Target: DUF2693 domain-containing protein, possibly one domain of a longer chain: MATNFKNQMRELMKQAWMLVKVYGFSMADAMKQAWQVLKLKAALKKGVVKFFYQKLNGEIRCTWGTLKEDLIPETKGTERKKNDSLITYYDNEKAAFRSFKIANLIKVG
Starting binder, a nanobody numbered sequentially along the chain shown: QVQLQESGGGLVQPGGSLRLSCAASGSLASIDLAGWYRQPPGKQREWVATISKRGSTEYADSVKGRFAISRDNAKNTVYLQMNDLKPEDTAVYYCNAVQGRRPSWGQGTQVTVSS

Modelled complex:
């Protein structure tokens, strides 16, 4: 528990600084956004999650997605490309993997 | 490529039950994910339920507790048991199967819930 909390805070601060540096967030807004991203990432690993984000064309997407190992299709090598500015998820509604920028996350739930 | 054929749709009164079947051409055991989707009149297709290769299930909030997805690999069939049906459950129901990165879709079966 204490070790998990410290790791969460480290990840939170890393995400917040990236949002400030790359996307021009204020630190207060970056912290709020980073908490939503952390919450979403944790929830995706546990099951199917409803969430909202803004697409590149400006429209809002509401979707159900997951990254729980038993709920995603098997892919070659199970490669997961690290990109700290993106979330990749299996979109249950489209039956396909999708990605979006963490800066564009609107809400979870 | 797996071909899917849904059956079991029909007209039912509110509070009633139906069981949908989805017959697969080829081995269902090789399918990573199977699921049910629905398209209500005038709306986009929406996810209803998923069952994994190992039998884990997930449901959309609107059907949780009322619908149950299952699979029978020996019969190459996926089922959707629908209980306590409501008018808002009226839709064309589609079966889906995903193997690796390749989804397959059935042609749909109509479910109408009306008094």

Every structure and every effect on binding reported here was computed from models; none has been tested at the bench.

## Candidate 1: S56→G

Following S56→G, binding to the target was predicted to be reduced, by a plain margin. S56, in the binder's CDR2, had hydrogen-bonded to the target's D70. Glycine has no side chain with which to replace that bond, which probably counted against it. The variant could not be placed reliably, so its own contacts stayed unknown. The starting design remained the baseline, with S56 in place.

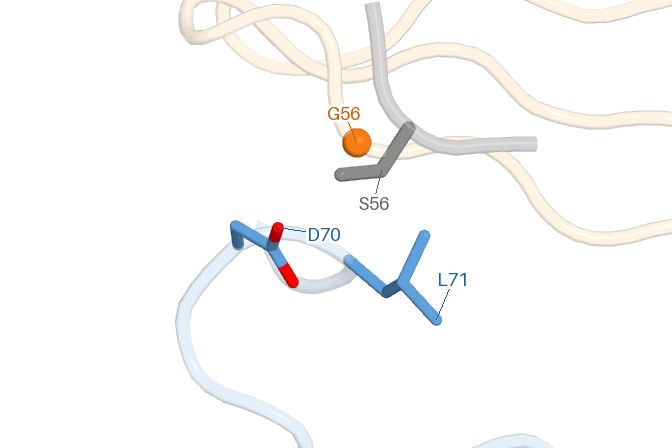
Close-up of S56→G near target residues D70 and L71, with the old side chain in gray, the new one in orange and the target in blue. The close-ups each come from a single predicted structure, whose polar contacts are dashed; the description keeps to bonds found in a majority of the models.

## Candidate 2: D32→S

With D32→S applied, binding to the target was presumably reduced, again plainly. In CDR1, D32 had rested against the target's P73 and E74 and hydrogen-bonded to the backbone of E74. It also sat near E74's own negative charge, so an uncharged serine might have seemed a relief. The prediction suggests that the aspartate's contacts were worth more than the repulsion cost, though no dependable pose of the variant showed what was lost. D32 stayed in the baseline.

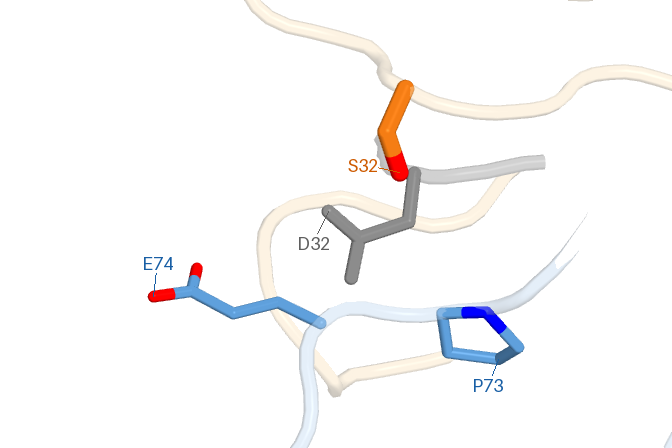
Close-up of D32→S beside target residues P73 and E74.

## Candidate 3: S52→I

Predicted binding to the target after S52→I: reduced, tentatively, and by a large margin. S52 in CDR2 had made hydrogen bonds to D70 of the target, one of them to its backbone, and had lain against the same residue. Isoleucine is bulkier and its side chain cannot hydrogen-bond, a poor match for a polar, acidic neighbor. That is the likely reason, although the model of the variant was too uncertain to confirm it. The baseline kept S52.

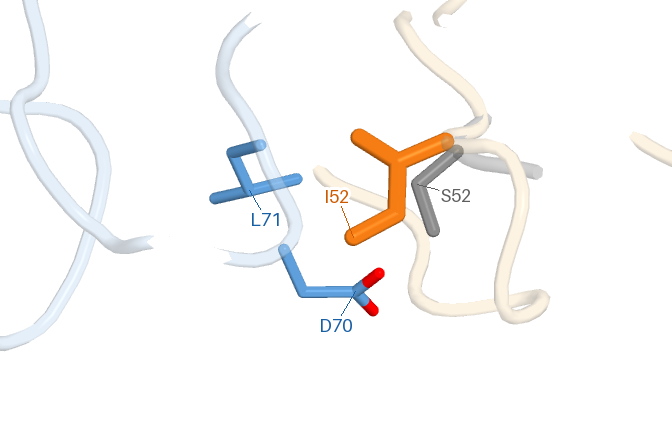
Close-up of S52→I, the variant laid onto the earlier design's pose, with target residues D70 and L71.

## Candidate 4: T57→P + E58→D + G100→R + R101→K

The binder was altered by T57→P + E58→D + G100→R + R101→K. Its grip on the target was thereby loosened, according to the prediction, and severely. E58 in CDR2 had packed against the target's V48 and L71, and aspartate is a shorter side chain that may have reached them less well. T57 had no steady contact. In CDR3, G100 had only brushed P73 and E74, and R101 had only grazed T75 and F97. With four changes at once and no trustworthy pose, the loss could not be assigned to any one of them. None was carried forward.

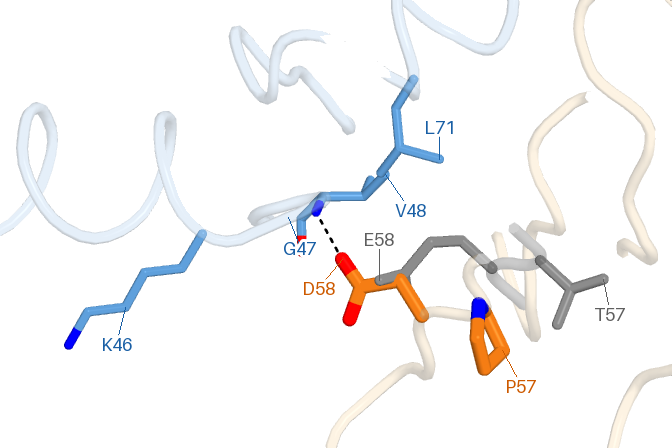
Close-up of E58→D and T57→P near target residues K46, G47, V48 and L71.

## Candidate 5: L33→V

Following L33→V, binding to the target was predicted to be reduced, by a plain margin. L33 in CDR1 had packed against the target's L71, I72, P73 and Y90, a largely hydrophobic group. Valine is also hydrophobic but smaller, so it probably filled that space less completely. The variant's placement was unclear, which left this an inference. L33 stayed in the baseline.

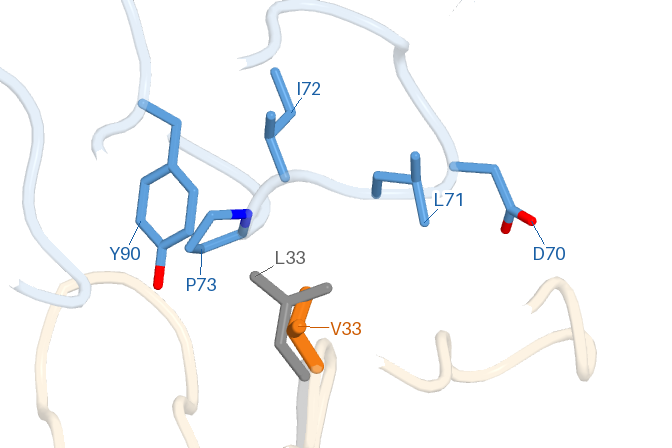
Close-up of L33→V with target residues D70, L71, I72, P73 and Y90.

## Candidate 6: S52→G + S56→Y + V98→Q + R101→D

With S52→G + S56→Y + V98→Q + R101→D applied, binding to the target was presumably reduced, plainly. S52 and S56 had both hydrogen-bonded to the target's D70, while V98 in CDR3 had packed against P73. R101 had made only slight contact with T75 and F97. Glycine at 52 gave up a polar side chain facing D70, one possible source of the loss. The four changes could not be separated, and no firm pose was available to help. The baseline was unchanged.

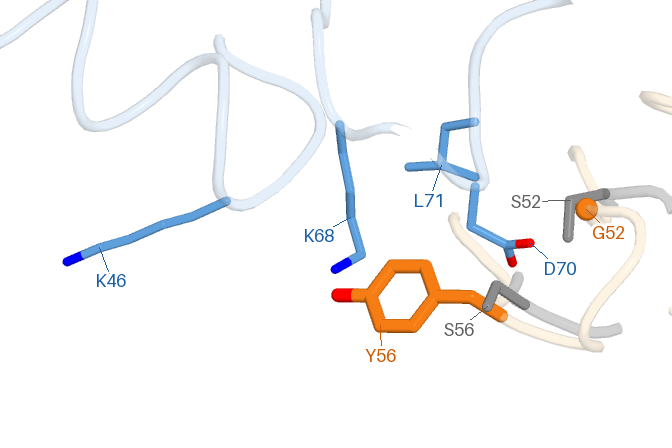
Close-up of S56→Y and S52→G with target residues K46, K68, D70 and L71.

## Candidate 7: A34→M + E58→D + G100→R + R101→Y

Predicted binding to the target after A34→M + E58→D + G100→R + R101→Y: reduced, tentatively, and by a large margin. A34 in CDR1 had no steady contact with the target. E58 had packed on V48 and L71, and the two CDR3 positions had touched the target only lightly. E58→D and G100→R had also appeared together in candidate 4, with a similarly large predicted loss. That made the pair suspect without convicting either, and the modelled pose was again unreliable. The baseline carried on without these changes.

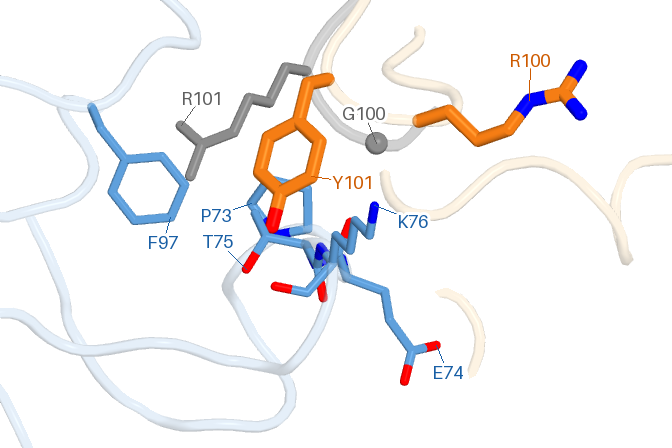
Close-up of R101→Y and G100→R, the variant laid onto the earlier design's pose, with target residues P73, E74, T75, K76 and F97.

## Candidate 8: R54→L

The binder was altered by R54→L. Its grip on the target was thereby loosened, the prediction indicated, by a plain margin. R54 in CDR2 had lain against the target's D70. Arginine is positively charged and aspartate negatively charged, so leucine gave up a favorable pairing of charges in exchange for a greasy side chain. That probably explains the result, though the variant had no dependable pose. R54 stayed in the baseline.

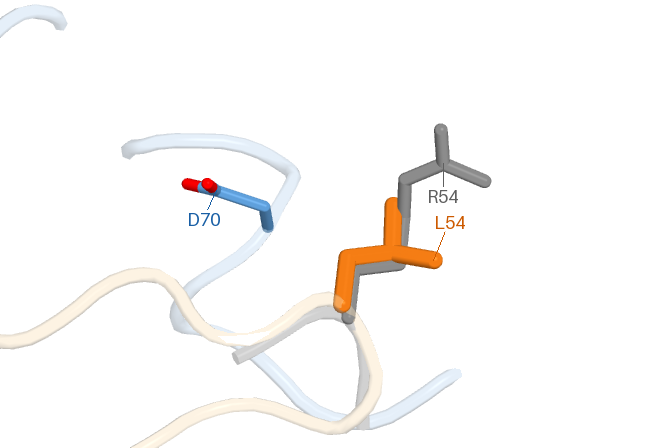
Close-up of R54→L beside target residue D70.

## Candidate 9: D32→L + L33→G + V98→L + R101→G

Following D32→L + L33→G + V98→L + R101→G, binding to the target was predicted to be greatly reduced. D32 had held the backbone of the target's E74, and L33 had packed across L71, I72, P73 and Y90. V98 had rested on P73, and R101 had barely met T75 and F97. Glycine at 33 removed a whole hydrophobic side chain, which may have been costly. The bundle did not isolate that effect, and the pose was too unsure to settle it. The baseline stood.

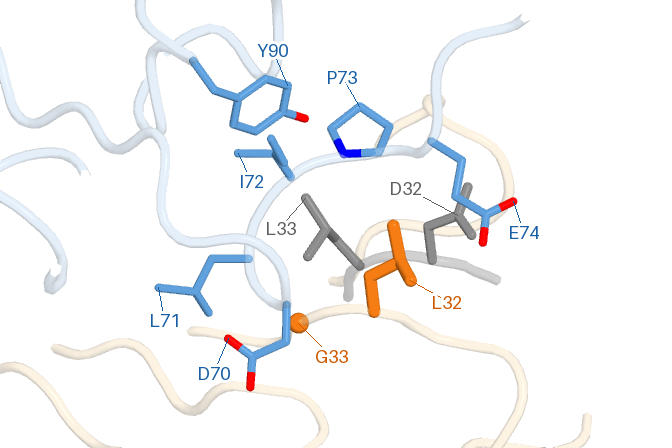
Close-up of D32→L and L33→G with target residues D70, L71, I72, P73, E74 and Y90.

## Candidate 10: S56→K

With S56→K applied, binding to the target was presumably reduced, and by a large margin. S56 had hydrogen-bonded to the target's D70. Lysine carries a charge opposite to that of D70, yet this did not rescue the prediction. Its much longer side chain may simply have suited the place of a small serine badly. No reliable pose was obtained to check this. S56 remained in the baseline.

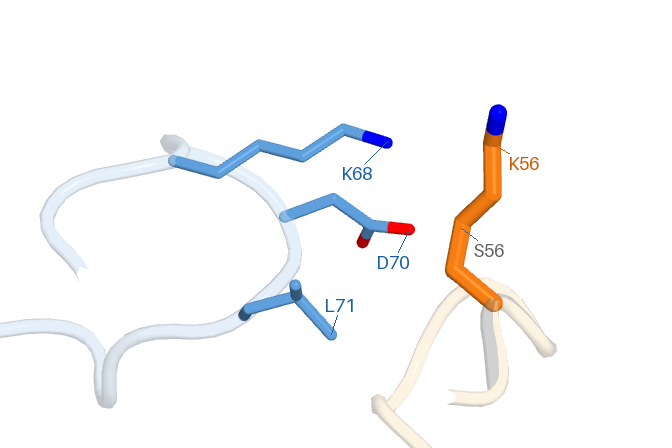
Close-up of S56→K, the variant laid onto the earlier design's pose, with target residues K68, D70 and L71.

## Candidate 11: L33→F + S56→G + T57→S + R101→N

Predicted binding to the target after L33→F + S56→G + T57→S + R101→N: improved, tentatively, by a plain margin. F33 packed on the same four target residues as L33 had: L71, I72, P73 and Y90. Its larger aromatic ring may have covered them better. G56 lost the serine's hydrogen bond to D70 and kept only light contact with D70 and L71. S57 still had no steady contact, and N101 lightly touched A95. S56→G had looked unfavorable alone, so its effect may depend on its companions; no single change earned the credit. All four entered the baseline.

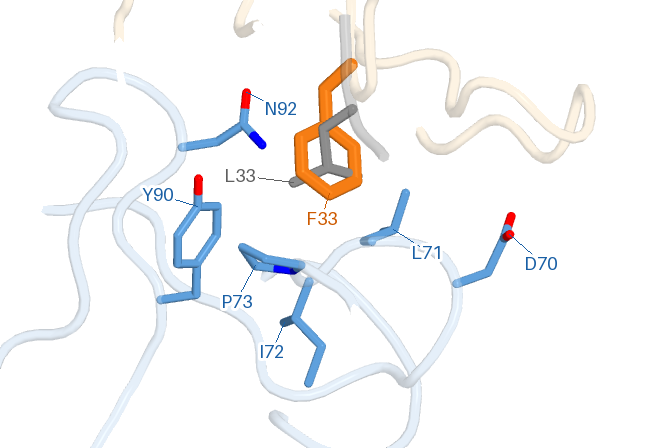
Close-up of L33→F with target residues D70, L71, I72, P73, Y90 and N92.

## Candidate 12: E58→A

The binder was altered by E58→A. Its grip on the target was thereby tightened, as predicted, by a plain margin. In the baseline, E58 had packed on the target's V48 and L71 and formed a salt bridge with K68. A58 lost the salt bridge and only skimmed V48 and L71. Elsewhere, the binder's R54 gained a hydrogen bond to the backbone of I72. Removing a charged group from beside two hydrophobic residues may have helped, but the contacts alone do not fully account for the gain. A58 joined the baseline.

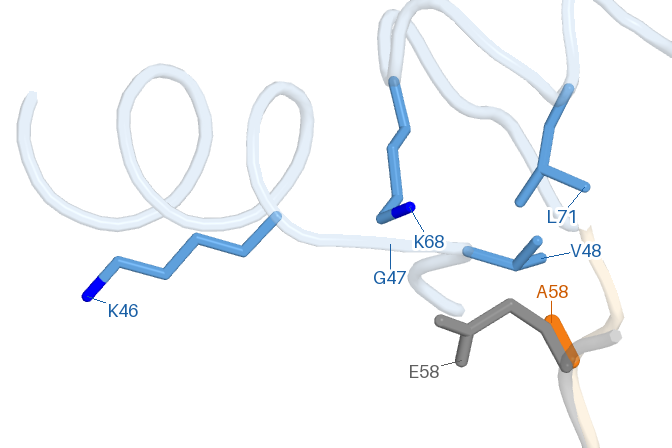
Close-up of E58→A with target residues K46, G47, V48, K68 and L71.

## Candidate 13: R102→S

Following R102→S, binding to the target was predicted to be reduced, by a plain margin. R102 in CDR3 had made only slight contact with the target's A95, and S102 had no steady contact at all. Serine is much smaller, so some loss of coverage is plausible, but so faint a contact explains the result poorly. The baseline kept R102.

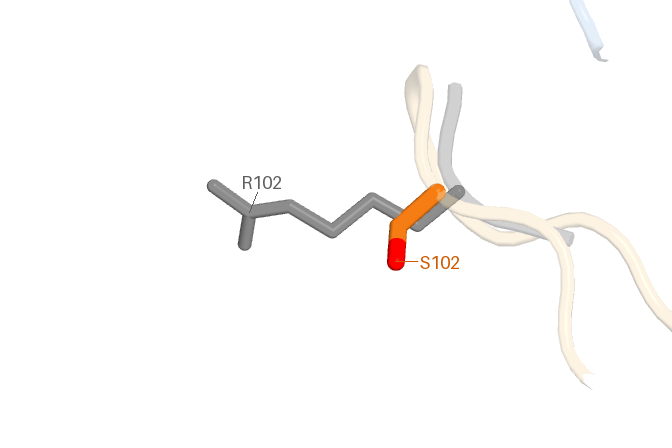
Close-up of R102→S, with no target residue close enough to be drawn.

## Candidate 14: F33→Y + G56→L + N96→D + V98→S

With F33→Y + G56→L + N96→D + V98→S applied, binding to the target was presumably reduced, by a large margin. F33 had packed on L71, I72, P73 and Y90, and V98 now packed on A95. G56 had lightly touched D70 and L71, while N96 in CDR3 had done the same with N92 and E93. Aspartate at 96 placed a negative charge near the like-charged E93, a possible penalty. The bundle left each contribution unresolved, and the variant's pose was doubtful. The baseline kept its residues at all four positions.

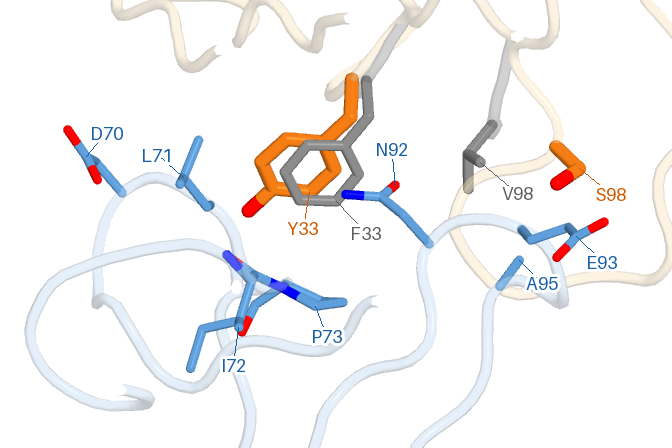
Close-up of F33→Y and V98→S, the variant laid onto the earlier design's pose, with target residues D70, L71, I72, P73, N92, E93 and A95.

## Candidate 15: V98→G

Predicted binding to the target after V98→G: improved, tentatively, by a plain margin. V98 had packed on the target's A95, whereas G98 made only slight contact there. The surroundings rearranged: F33 now packed on A95 and gave up L71, I72 and P73, D32 packed on P73, and T50 in CDR2 gained a hydrogen bond to N92. Losing valine's bulk may have made room for this exchange. G98 entered the baseline.

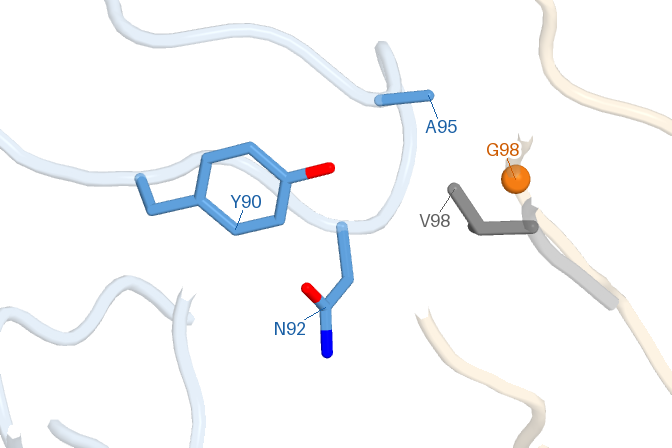
Close-up of V98→G with target residues Y90, N92 and A95.

## Candidate 16: R102→F

The binder was altered by R102→F. Its grip on the target was thereby kept about as it was, by the prediction. F102 touched the target's A95 as lightly as R102 had. Phenylalanine is uncharged but still large, which suggests that arginine's positive charge was not essential here. With no clear gain, the baseline kept R102.

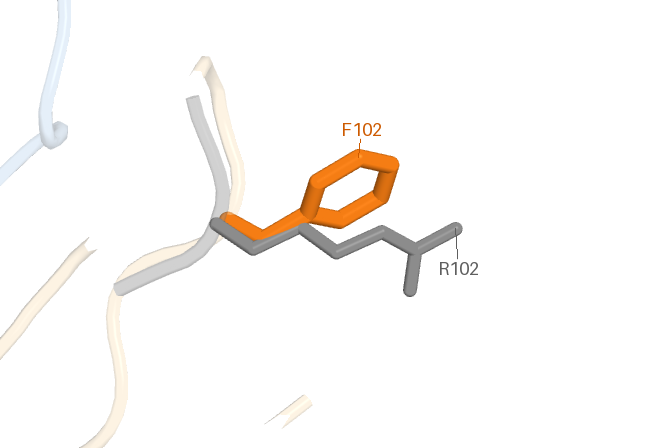
Close-up of R102→F, with no target residue close enough to be drawn.

## Candidate 17: D32→E

Following D32→E, binding to the target was predicted to be nearly unaltered. E32 packed on the target's P73, just as D32 had. The binder's R54 lost its hydrogen bond to the backbone of I72, with little apparent effect on the overall prediction. Glutamate preserves the negative charge and adds length, so the similar outcome is chemically reasonable. D32 stayed in the baseline.

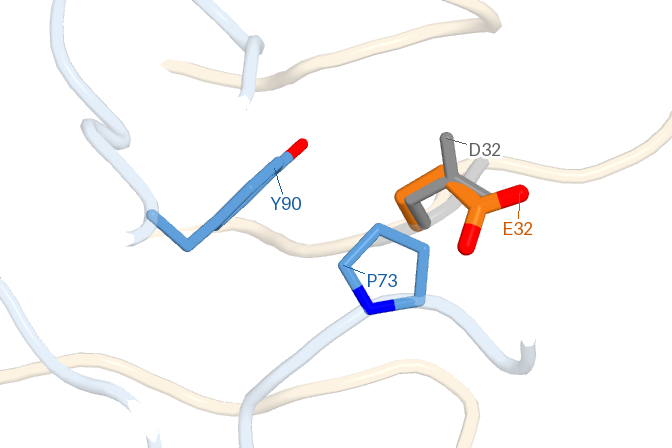
Close-up of D32→E with target residues P73 and Y90.

## Candidate 18: G55→R

With G55→R applied, binding to the target was presumably reduced, by a large margin. G55 in CDR2 had only lightly touched D70. R55 found new hydrogen bonds, to the target's Q54 and N104 and to the backbone of A103, but the whole pose shifted. D32 lost P73, E46 lost its packing on W64, and T50 lost its hydrogen bond to N92. The long, charged side chain probably did not fit the original arrangement, and its new bonds did not make up for the contacts given up. G55 stayed in the baseline.

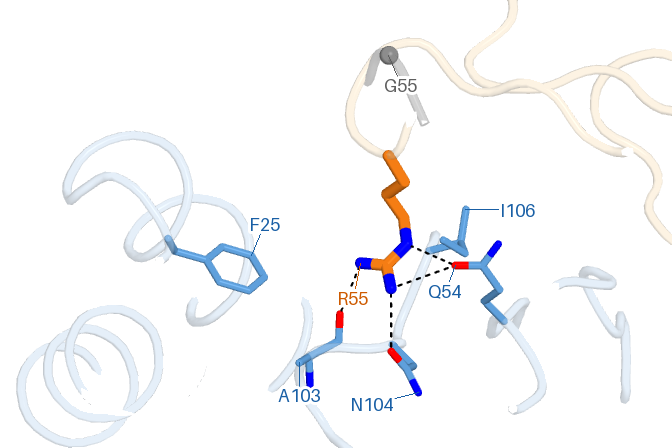
Close-up of G55→R, the old binder laid onto the new pose, with target residues F25, Q54, A103, N104 and I106.

## Candidate 19: R102→G

Predicted binding to the target after R102→G: reduced, tentatively, and by a large margin. R102's slight contact with A95 gave way to an equally slight one between G102 and K94, and R54 no longer packed on D70. Glycine removed the entire side chain, so missing bulk is a possible reason, though the contacts near position 102 say little. The baseline kept R102.

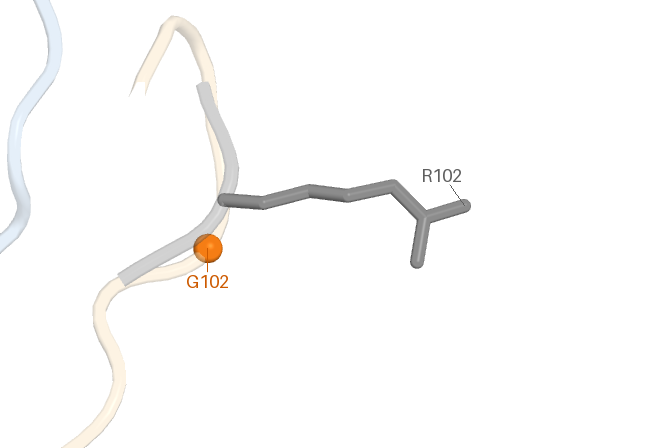
Close-up of R102→G, with no target residue close enough to be drawn.

## Final design

The last baseline, reached with candidate 15, was the overall best and was predicted to bind far better than the starting design. It carried L33→F + S56→G + T57→S + E58→A + V98→G + R101→N.

Final binder: QVQLQESGGGLVQPGGSLRLSCAASGSLASIDFAGWYRQPPGKQREWVATISKRGGSAYADSVKGRFAISRDNAKNTVYLQMNDLKPEDTAVYYCNAGQGNRPSWGQGTQVTVSS

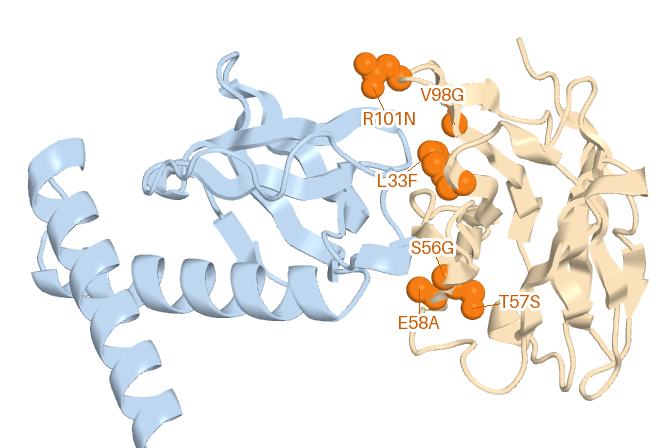
The whole final complex, with the target in pale blue, the binder in pale orange and the side chains that differ from the start as orange spheres.

## What this target wants from a binder

The predictions favored a large hydrophobic side chain at 33. Valine was worse than leucine, and phenylalanine featured in the improved designs, finally packing on the target's Y90, N92 and A95. Its own share of the first gain was never isolated.

Around D70, they favored polar or positively charged partners in CDR2. S52 hydrogen-bonded to the backbone of D70, and isoleucine there was strongly disfavored. R54 packed on D70 and, in the final model, formed a salt bridge with E69; leucine was worse. At 55, glycine was far better than arginine.

Position 56 depended on context. Glycine was worse than serine in the starting design but belonged to a better combination later, where its backbone hydrogen-bonded to D70's backbone. Lysine was strongly disfavored, so a long side chain there looked risky.

An acid suited position 32: glutamate matched aspartate, while serine was worse in the starting design. At 58, alanine beat glutamate despite losing a salt bridge. At 98, glycine beat valine, which suggests that little bulk was wanted there. At 102, arginine and phenylalanine were equivalent, while serine and glycine were worse, hinting that size mattered more than charge.

Framework residues contributed too: in the final model, W47 packed on V48 and W64, and R45 formed a salt bridge with E93. The changes at 34, 57, 96, 100 and 101 were tried only in combinations, so they support no separate rule. The wider caution was to judge a change by the whole modelled interface, since new hydrogen bonds did not make up for a displaced pose.